# Nanobody edits against RelE

The target is the bacterial addiction module toxin RelE.

Target sequence: MRIFATTAYERAIRKLITDVAREEMESTIAAKPDGSLRIPGTGGIRKLRWAGSGRGKRGGIRVIYYYSATLDSVYMLTAYAKADRDDLTPTDKRVLSRLVAAIKKGGAEG

Starting nanobody, numbered sequentially: QVQLQESGGGLVQAGGSLRLSCAASGNTGGIGRIGWYRQAPGKEREFVAAIYYEGRAIYADSVKGRFTISRDNAKNTVYLQMNSLKPEDTAVYYCASQGRTYWGQGTQVTVSS

Backbone model:
Amino acid sequence: MRIFATTAYERAIRKLITDVAREEMESTIAAKPDGSLRIPGTGGIRKLRWAGSGRGKRGGIRVIYYYSATLDSVYMLTAYAKADRDDLTPTDKRVLSRLVAAIKKGGAEG
Amino acid sequence: QVQLQESGGGLVQAGGSLRLSCAASGNTGGIGRIGWYRQAPGKEREFVAAIYYEGRAIYADSVKGRFTISRDNAKNTVYLQMNSLKPEDTAVYYCASQGRTYWGQGTQVTVSS
């Protein structure tokens, strides 16, 4: 299985957790990539709740990723702190759904 | 079965360099994300560096600027270039597959002052 990181994810995750915590979180996803619930209306995007890297009592981040069993690949799309936002906006969902559709189309044509 | 084999460990003076290799063999079909970990005597195994399939890398804070991870997907091999080595870097170094499912046997790195 391959793991890809988008530029958006890279920028977001570096602000949120240490690379040590990031490695642990990404290894957890890789071990069970279909373990997180799908976000409705996004074409299969998943949200993982992660307790954070010791950022304190409000700690916790949401990690947004797409898993393709067909491509045997995980795509890390973005992340955010729970303290900073409640959920993805409709605009966020639309942008991410377009990215997922492009991933599916590229893989299906292969 | 995936087999991982580390090599390149040894004894080096502080300030020196070593290059570790992690070669994957067996039923790999191509390796995904690979990580390097290390364990000093009496301590828990700790993360050192990881590299994604496309070559993006992440590092523990203690090694940033000194260590560089790279990969050659054609050879199914991942490398850890360790520069400016310190006695605190002394440990057995392991590579592991994504999800920490498969581990190598380890290679000893000893940094003398």
């Amino acid at each position: 299985m391959r793991i890809f990181a988008t530029t958006a994810y890279e920028r977001a995750i570096r602000k949120l957790i240490t690379d040590v915590a990031r490695e642990e979180m990404e290894s957890t996803i890789a071990a069970k990539p279909d373990g997180s619930l799908r976000i409705p209306g996004t074409g299969g995007i998943r949200k993982l709740r992660w307790a954070g890297s010791g950022r304190g009592k409000r700690g916790g981040i949401r990690v947004i990723y797409y898993y393709s069993a067909t491509l045997d690949s995980v795509y890390m799309l973005t992340a955010y702190a729970k303290a900073d936002r409640d959920d993805l906006t409709p605009t966020d969902k639309r942008v991410l759904s377009r990215l997922v559709a492009a991933i599916k189309k590229g893989g299906a044509e292969g | 079965q995936v087999q991982l084999q580390e090599s390149g460990g040894g004894l080096v003076q502080a300030g020196g360099s070593l290059r570790l290799s992690c070669a994957a063999s067996g039923n790999t079909g191509g390796i995904g994300r690979i990580g390097w970990y290390r364990q000093a005597p009496g301590k828990e195994r700790e993360f050192v560096a990881a590299i994604y399939y496309e070559g993006r890398a992440i590092y523990a804070d203690s090694v940033k600027g000194r260590f560089t991870i790279s990969r050659d997907n054609a050879k199914n091999t991942v490398y850890l270039q360790m520069n400016s080595l310190k006695p605190e870097d002394t440990a057995v170094y392991y590579c592991a597959s994504q999800g920490r499912t498969y581990w190598g046997q380890g290679t000893q790195v000893t940094v003398s002052s």

All structures and outcomes here are computed, and none is measured.

(1) The model suggests that Y52I lowers affinity relative to the starting design, the first incumbent. Tyr52, in the binder's CDR2, lies against target Ile3, Phe4, Ala5 and Glu26 and hydrogen-bonds to Arg22 and Glu26. Isoleucine has neither ring nor hydroxyl, which may explain the loss, though the variant cannot be placed reliably on the target.

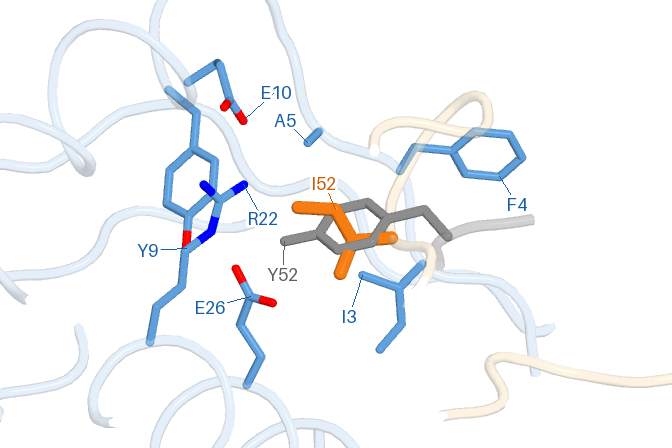
Y52I laid onto the earlier pose near target Ile3, Phe4, Arg22 and Glu26, with the old side chain gray, the new one orange and target residues blue. Here and below, any dashes link polar atoms that lie close in one sampled model; the text follows the consensus of the predictions, so the two can differ.

(2) According to the prediction, the T101S variant binds about as well as the incumbent. Neither side chain at this CDR3 position keeps a steady hold on the target. Elsewhere, binder Tyr53 gains contact with target Phe4, while binder Ile58 and Gln98 lose contact with target Asp19 and Ala30 respectively. Thr101 stays.

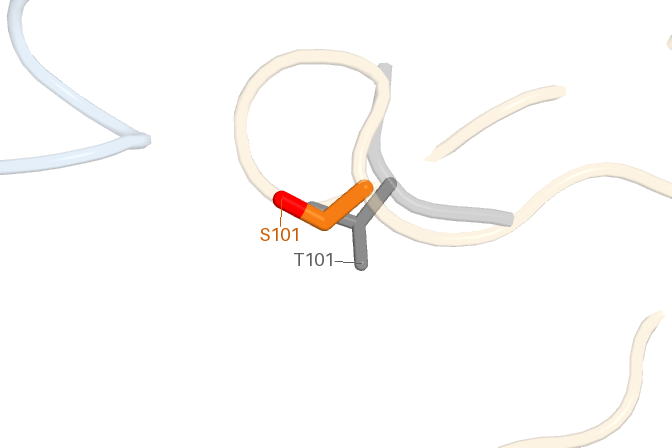
T101S, with no target residue near enough to draw.

(3) In the model, G32K seems to hurt binding badly. Gly32, in CDR1, only grazes target Met1, and the lysine variant has no dependable pose. A long, positive side chain may be hard to accommodate near target Arg2, but there are no contacts to confirm this.

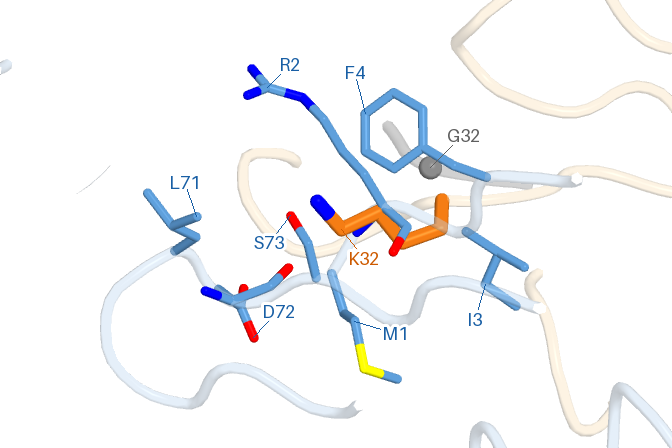
G32K laid onto the earlier pose, with target Met1 to Phe4 and Leu71 to Ser73.

(4) What Y52F produces is weaker predicted binding. Phenylalanine keeps the ring but lacks the hydroxyl, so its side chain cannot hydrogen-bond to target Arg22 or Glu26. The variant's placement is uncertain, but the result suggests that a ring alone is not enough here.

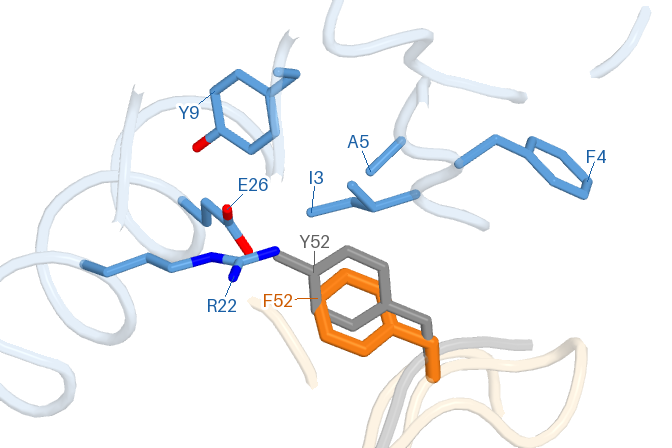
Y52F among target Ile3, Phe4, Ala5, Arg22 and Glu26.

(5) Set against the incumbent, G32N roughly matches it in computed binding. Where glycine only brushes target Met1, asparagine rests against target Arg2 and hydrogen-bonds to the Ile3 backbone. Binder Arg33 gains a hydrogen bond to target Ser27, but target Arg22 loses its bond to binder Tyr52 and has the like charge of binder Arg56 close by. Gains and losses may cancel, and Gly32 stays.

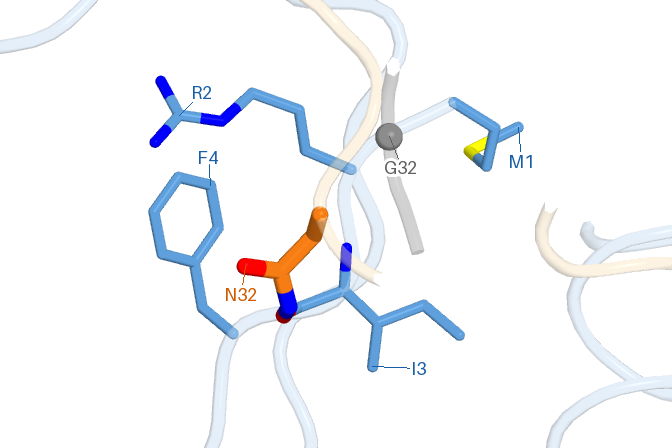
G32N beside target Met1, Arg2, Ile3 and Phe4.

(6) The model suggests that R56T leaves affinity higher than before. Arg56, in CDR2, forms a salt bridge with target Glu10, whereas threonine hardly reaches Glu10 or Arg14. Meanwhile, binder Arg33 gains a salt bridge to target Glu23 and a hydrogen bond to Ser27, and binder Tyr53 meets target Phe4. A short, neutral side chain may sit more easily near target Arg14 and Arg22, letting the rest of the interface settle. This variant becomes the incumbent.

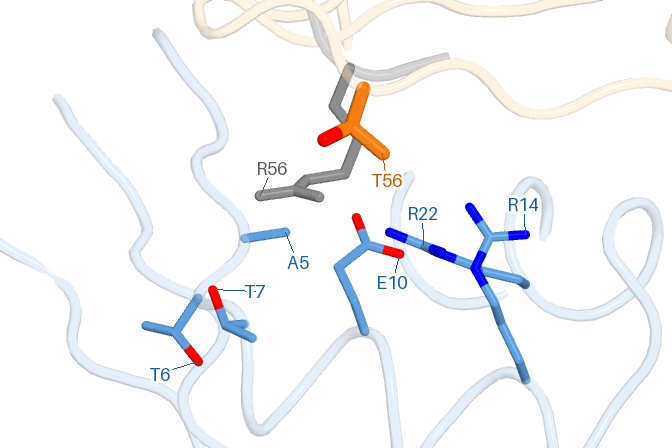
R56T with target Glu10, Arg14 and Arg22.

(7) The G99S variant is predicted to bind much as the incumbent does. Gly99, in CDR3, skims target Ser27, Ala30 and Ala31, and serine makes firmer contact with Ala30. Binder Glu54 loses its hydrogen bond to the target Ala5 backbone. The edit is not kept.

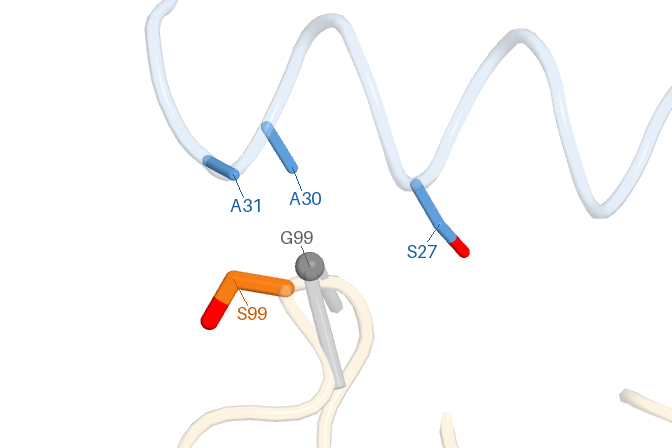
G99S facing target Ser27, Ala30 and Ala31.

(8) G30Y appears to damage modelled binding severely. Gly30, in CDR1, makes only glancing contact with target Arg2, and no trustworthy pose emerges with tyrosine. The loop may lack room for a ring or need glycine's flexibility; the contacts cannot say which.

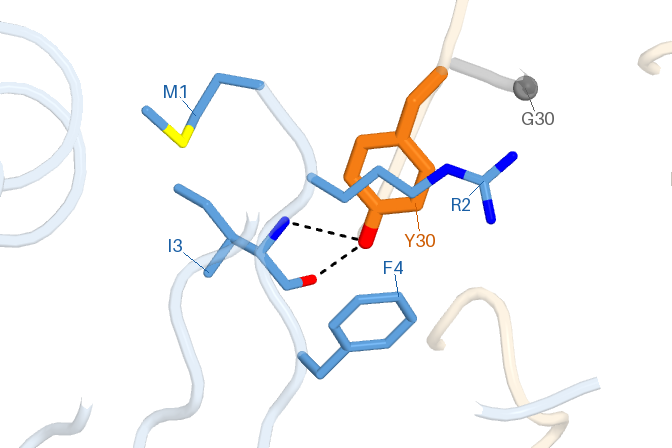
G30Y near target Met1, Arg2, Ile3 and Phe4.

(9) What E54N produces is tighter predicted binding. Glu54, in CDR2, hydrogen-bonds to the backbone of target Ala5, a residue that asparagine scarcely reaches. The gains lie elsewhere: the binder Gly30 backbone bonds to target Arg2, binder Arg33 pairs backbone to backbone with target Ile3, and binder Gln98 settles against target Arg2. Binder Tyr52 and Gln98 give up contact with target Ile3 and Ala30 respectively. The shorter, uncharged side chain plausibly lets CDR1 line up with the target's first strand. E54N joins R56T in the incumbent.

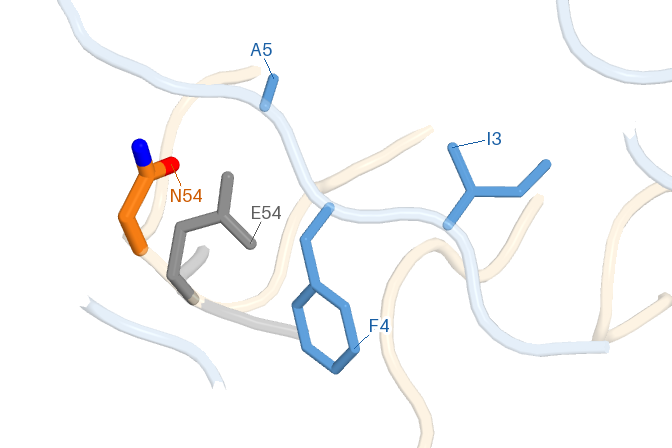
E54N alongside target Ile3, Phe4 and Ala5.

(10) Set against the incumbent, G32S falls far short in computed binding. Gly32 now sits lightly against target Arg2, Ile3 and Phe4. Serine contacts Arg2 and hydrogen-bonds to the Ile3 backbone, but the backbone bond between binder Arg33 and target Ile3 disappears. A side chain here may compete with that pairing. This would fit the neutral result for asparagine, tried in a design with no such bond to lose.

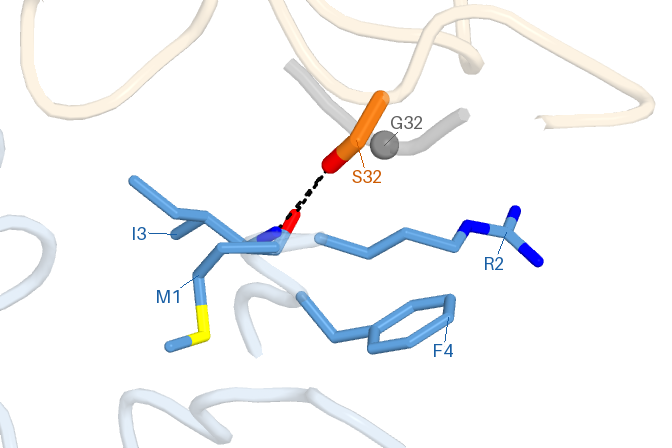
G32S beside target Met1, Arg2, Ile3 and Phe4.

(11) The model suggests that Y52A leaves affinity far lower than before. Tyr52 lies against target Ala5, Arg22 and Glu26 and hydrogen-bonds to the last two, while alanine holds no lasting contact. The backbone bonds from binder Gly30 and Arg33 to target Arg2 and Ile3 also go, as does Arg33's packing against Ile3. The tyrosine therefore seems to help position CDR1 as well.

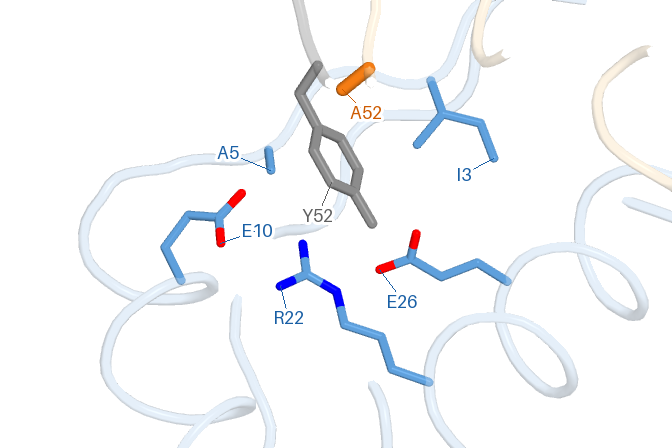
Y52A with target Ile3, Ala5, Arg22 and Glu26.

(12) According to the prediction, the G29F variant binds worse than the incumbent. This CDR1 position keeps its backbone hydrogen bond to target Arg2, and the new ring leans on that arginine. However, neighbouring binder Gly30 loses its own backbone bond to Arg2. The added packing apparently does not repay the disturbance to the loop.

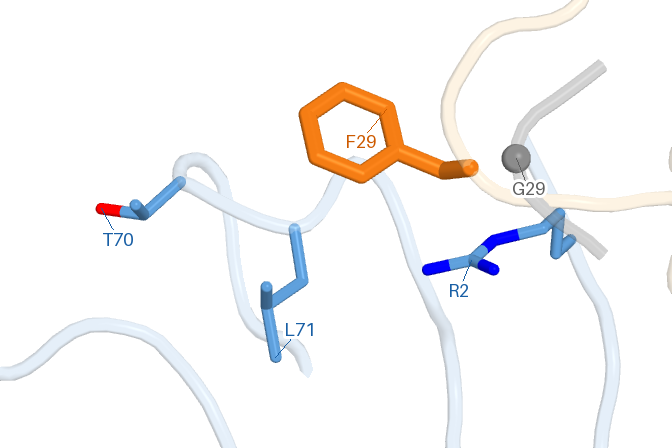
G29F near target Arg2, Thr70 and Leu71.

(13) In the model, Y52R seems to hurt binding greatly. Arginine could in principle pair with target Glu26, but it replaces tyrosine's ring with a flexible chain and brings positive charge toward target Arg22. With no reliable pose for the variant, this explanation is tentative.

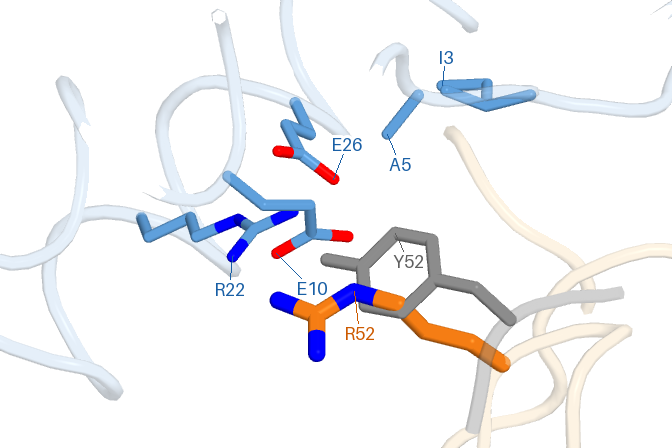
Y52R with target Ala5, Glu10, Arg22 and Glu26.

(14) What Y52F produces, this time on top of R56T/E54N, is much weaker predicted binding. The variant again cannot be placed with confidence. Since only the hydroxyl is removed, tyrosine's hydrogen bonds to target Arg22 and Glu26 probably matter in both backgrounds.

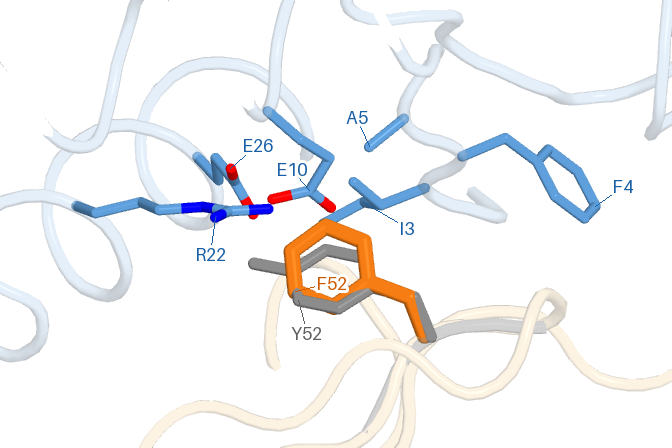
Y52F laid onto the earlier pose, with target Ala5, Arg22 and Glu26.

(15) Set against the incumbent, G99Q underperforms it in computed binding. Glycine only brushes target Met1, Ile3, Ser27 and Ala30, whereas glutamine presses against Met1 and Ala30. Binder Arg100 also gains a salt bridge to target Glu24. These added contacts do not explain the decline, and Gly99 stays.

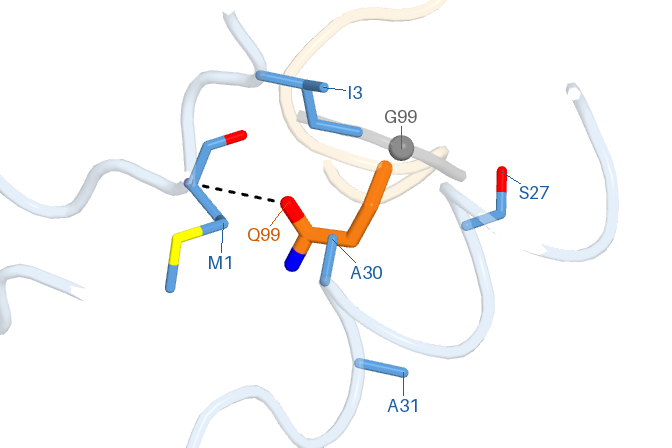
G99Q among target Met1, Ile3, Ser27 and Ala30.

(16) The model suggests that I31L raises affinity for the target. Ile31, in CDR1, has no persistent target contact, and leucine only just reaches target Arg2, so the contacts say little about the gain. Moving the side chain's branch point away from the backbone may ease the loop into its bound shape. The edit is kept.

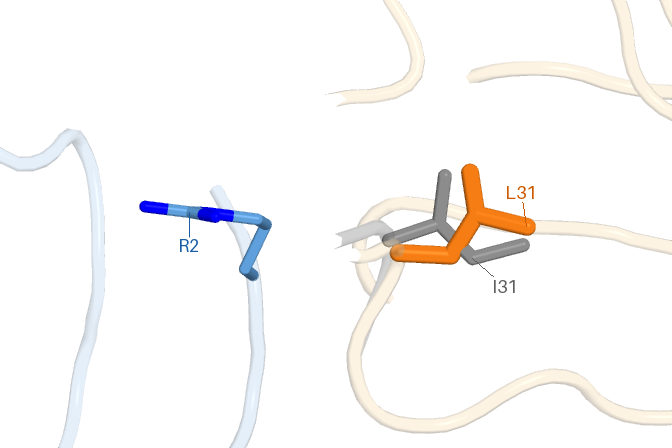
I31L beside target Arg2.

The best design overall is I31L/E54N/R56T. It is predicted to bind far better than the starting nanobody, and its interface is modelled with confidence.

Final sequence: QVQLQESGGGLVQAGGSLRLSCAASGNTGGLGRIGWYRQAPGKEREFVAAIYYNGTAIYADSVKGRFTISRDNAKNTVYLQMNSLKPEDTAVYYCASQGRTYWGQGTQVTVSS

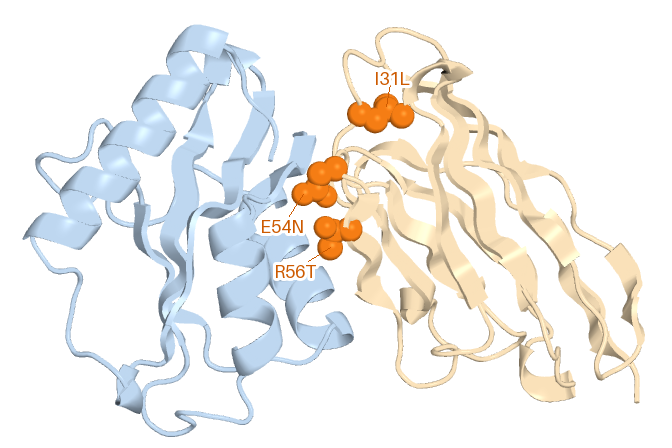
The final complex, with the target pale blue, the binder pale orange and the side chains changed by I31L/E54N/R56T as orange spheres.

The predictions favor a binder that holds both RelE's first strand and its helix from Asp19 to Ala30. Binder Tyr52 spans the two and appears to need both ring and hydroxyl, since isoleucine, phenylalanine, alanine and arginine all fare worse. The helix's acidic residues meet positive side chains: binder Arg33 pairs with target Glu23 and Glu26, binder Arg100 with Glu23, and binder Lys64 with Asp19. Binder Tyr37, Phe47 and Ile58 pack along the same helix, although none of these six positions is tested by an edit.

Along the strand, the predictions favor backbone hydrogen bonds from binder Gly29, Gly30 and Arg33 to target Arg2 and Ile3, with binder Gln98 holding the backbone of target Met1 and Arg2. In the binder, they prefer leucine at 31 and short, neutral, polar residues at 54 and 56. Glycine is best left at 29, 30, 32 and 99. The edits to avoid are rings at 29 or 30, lysine or serine at 32, and glutamine at 99, even where the new side chain adds contacts of its own.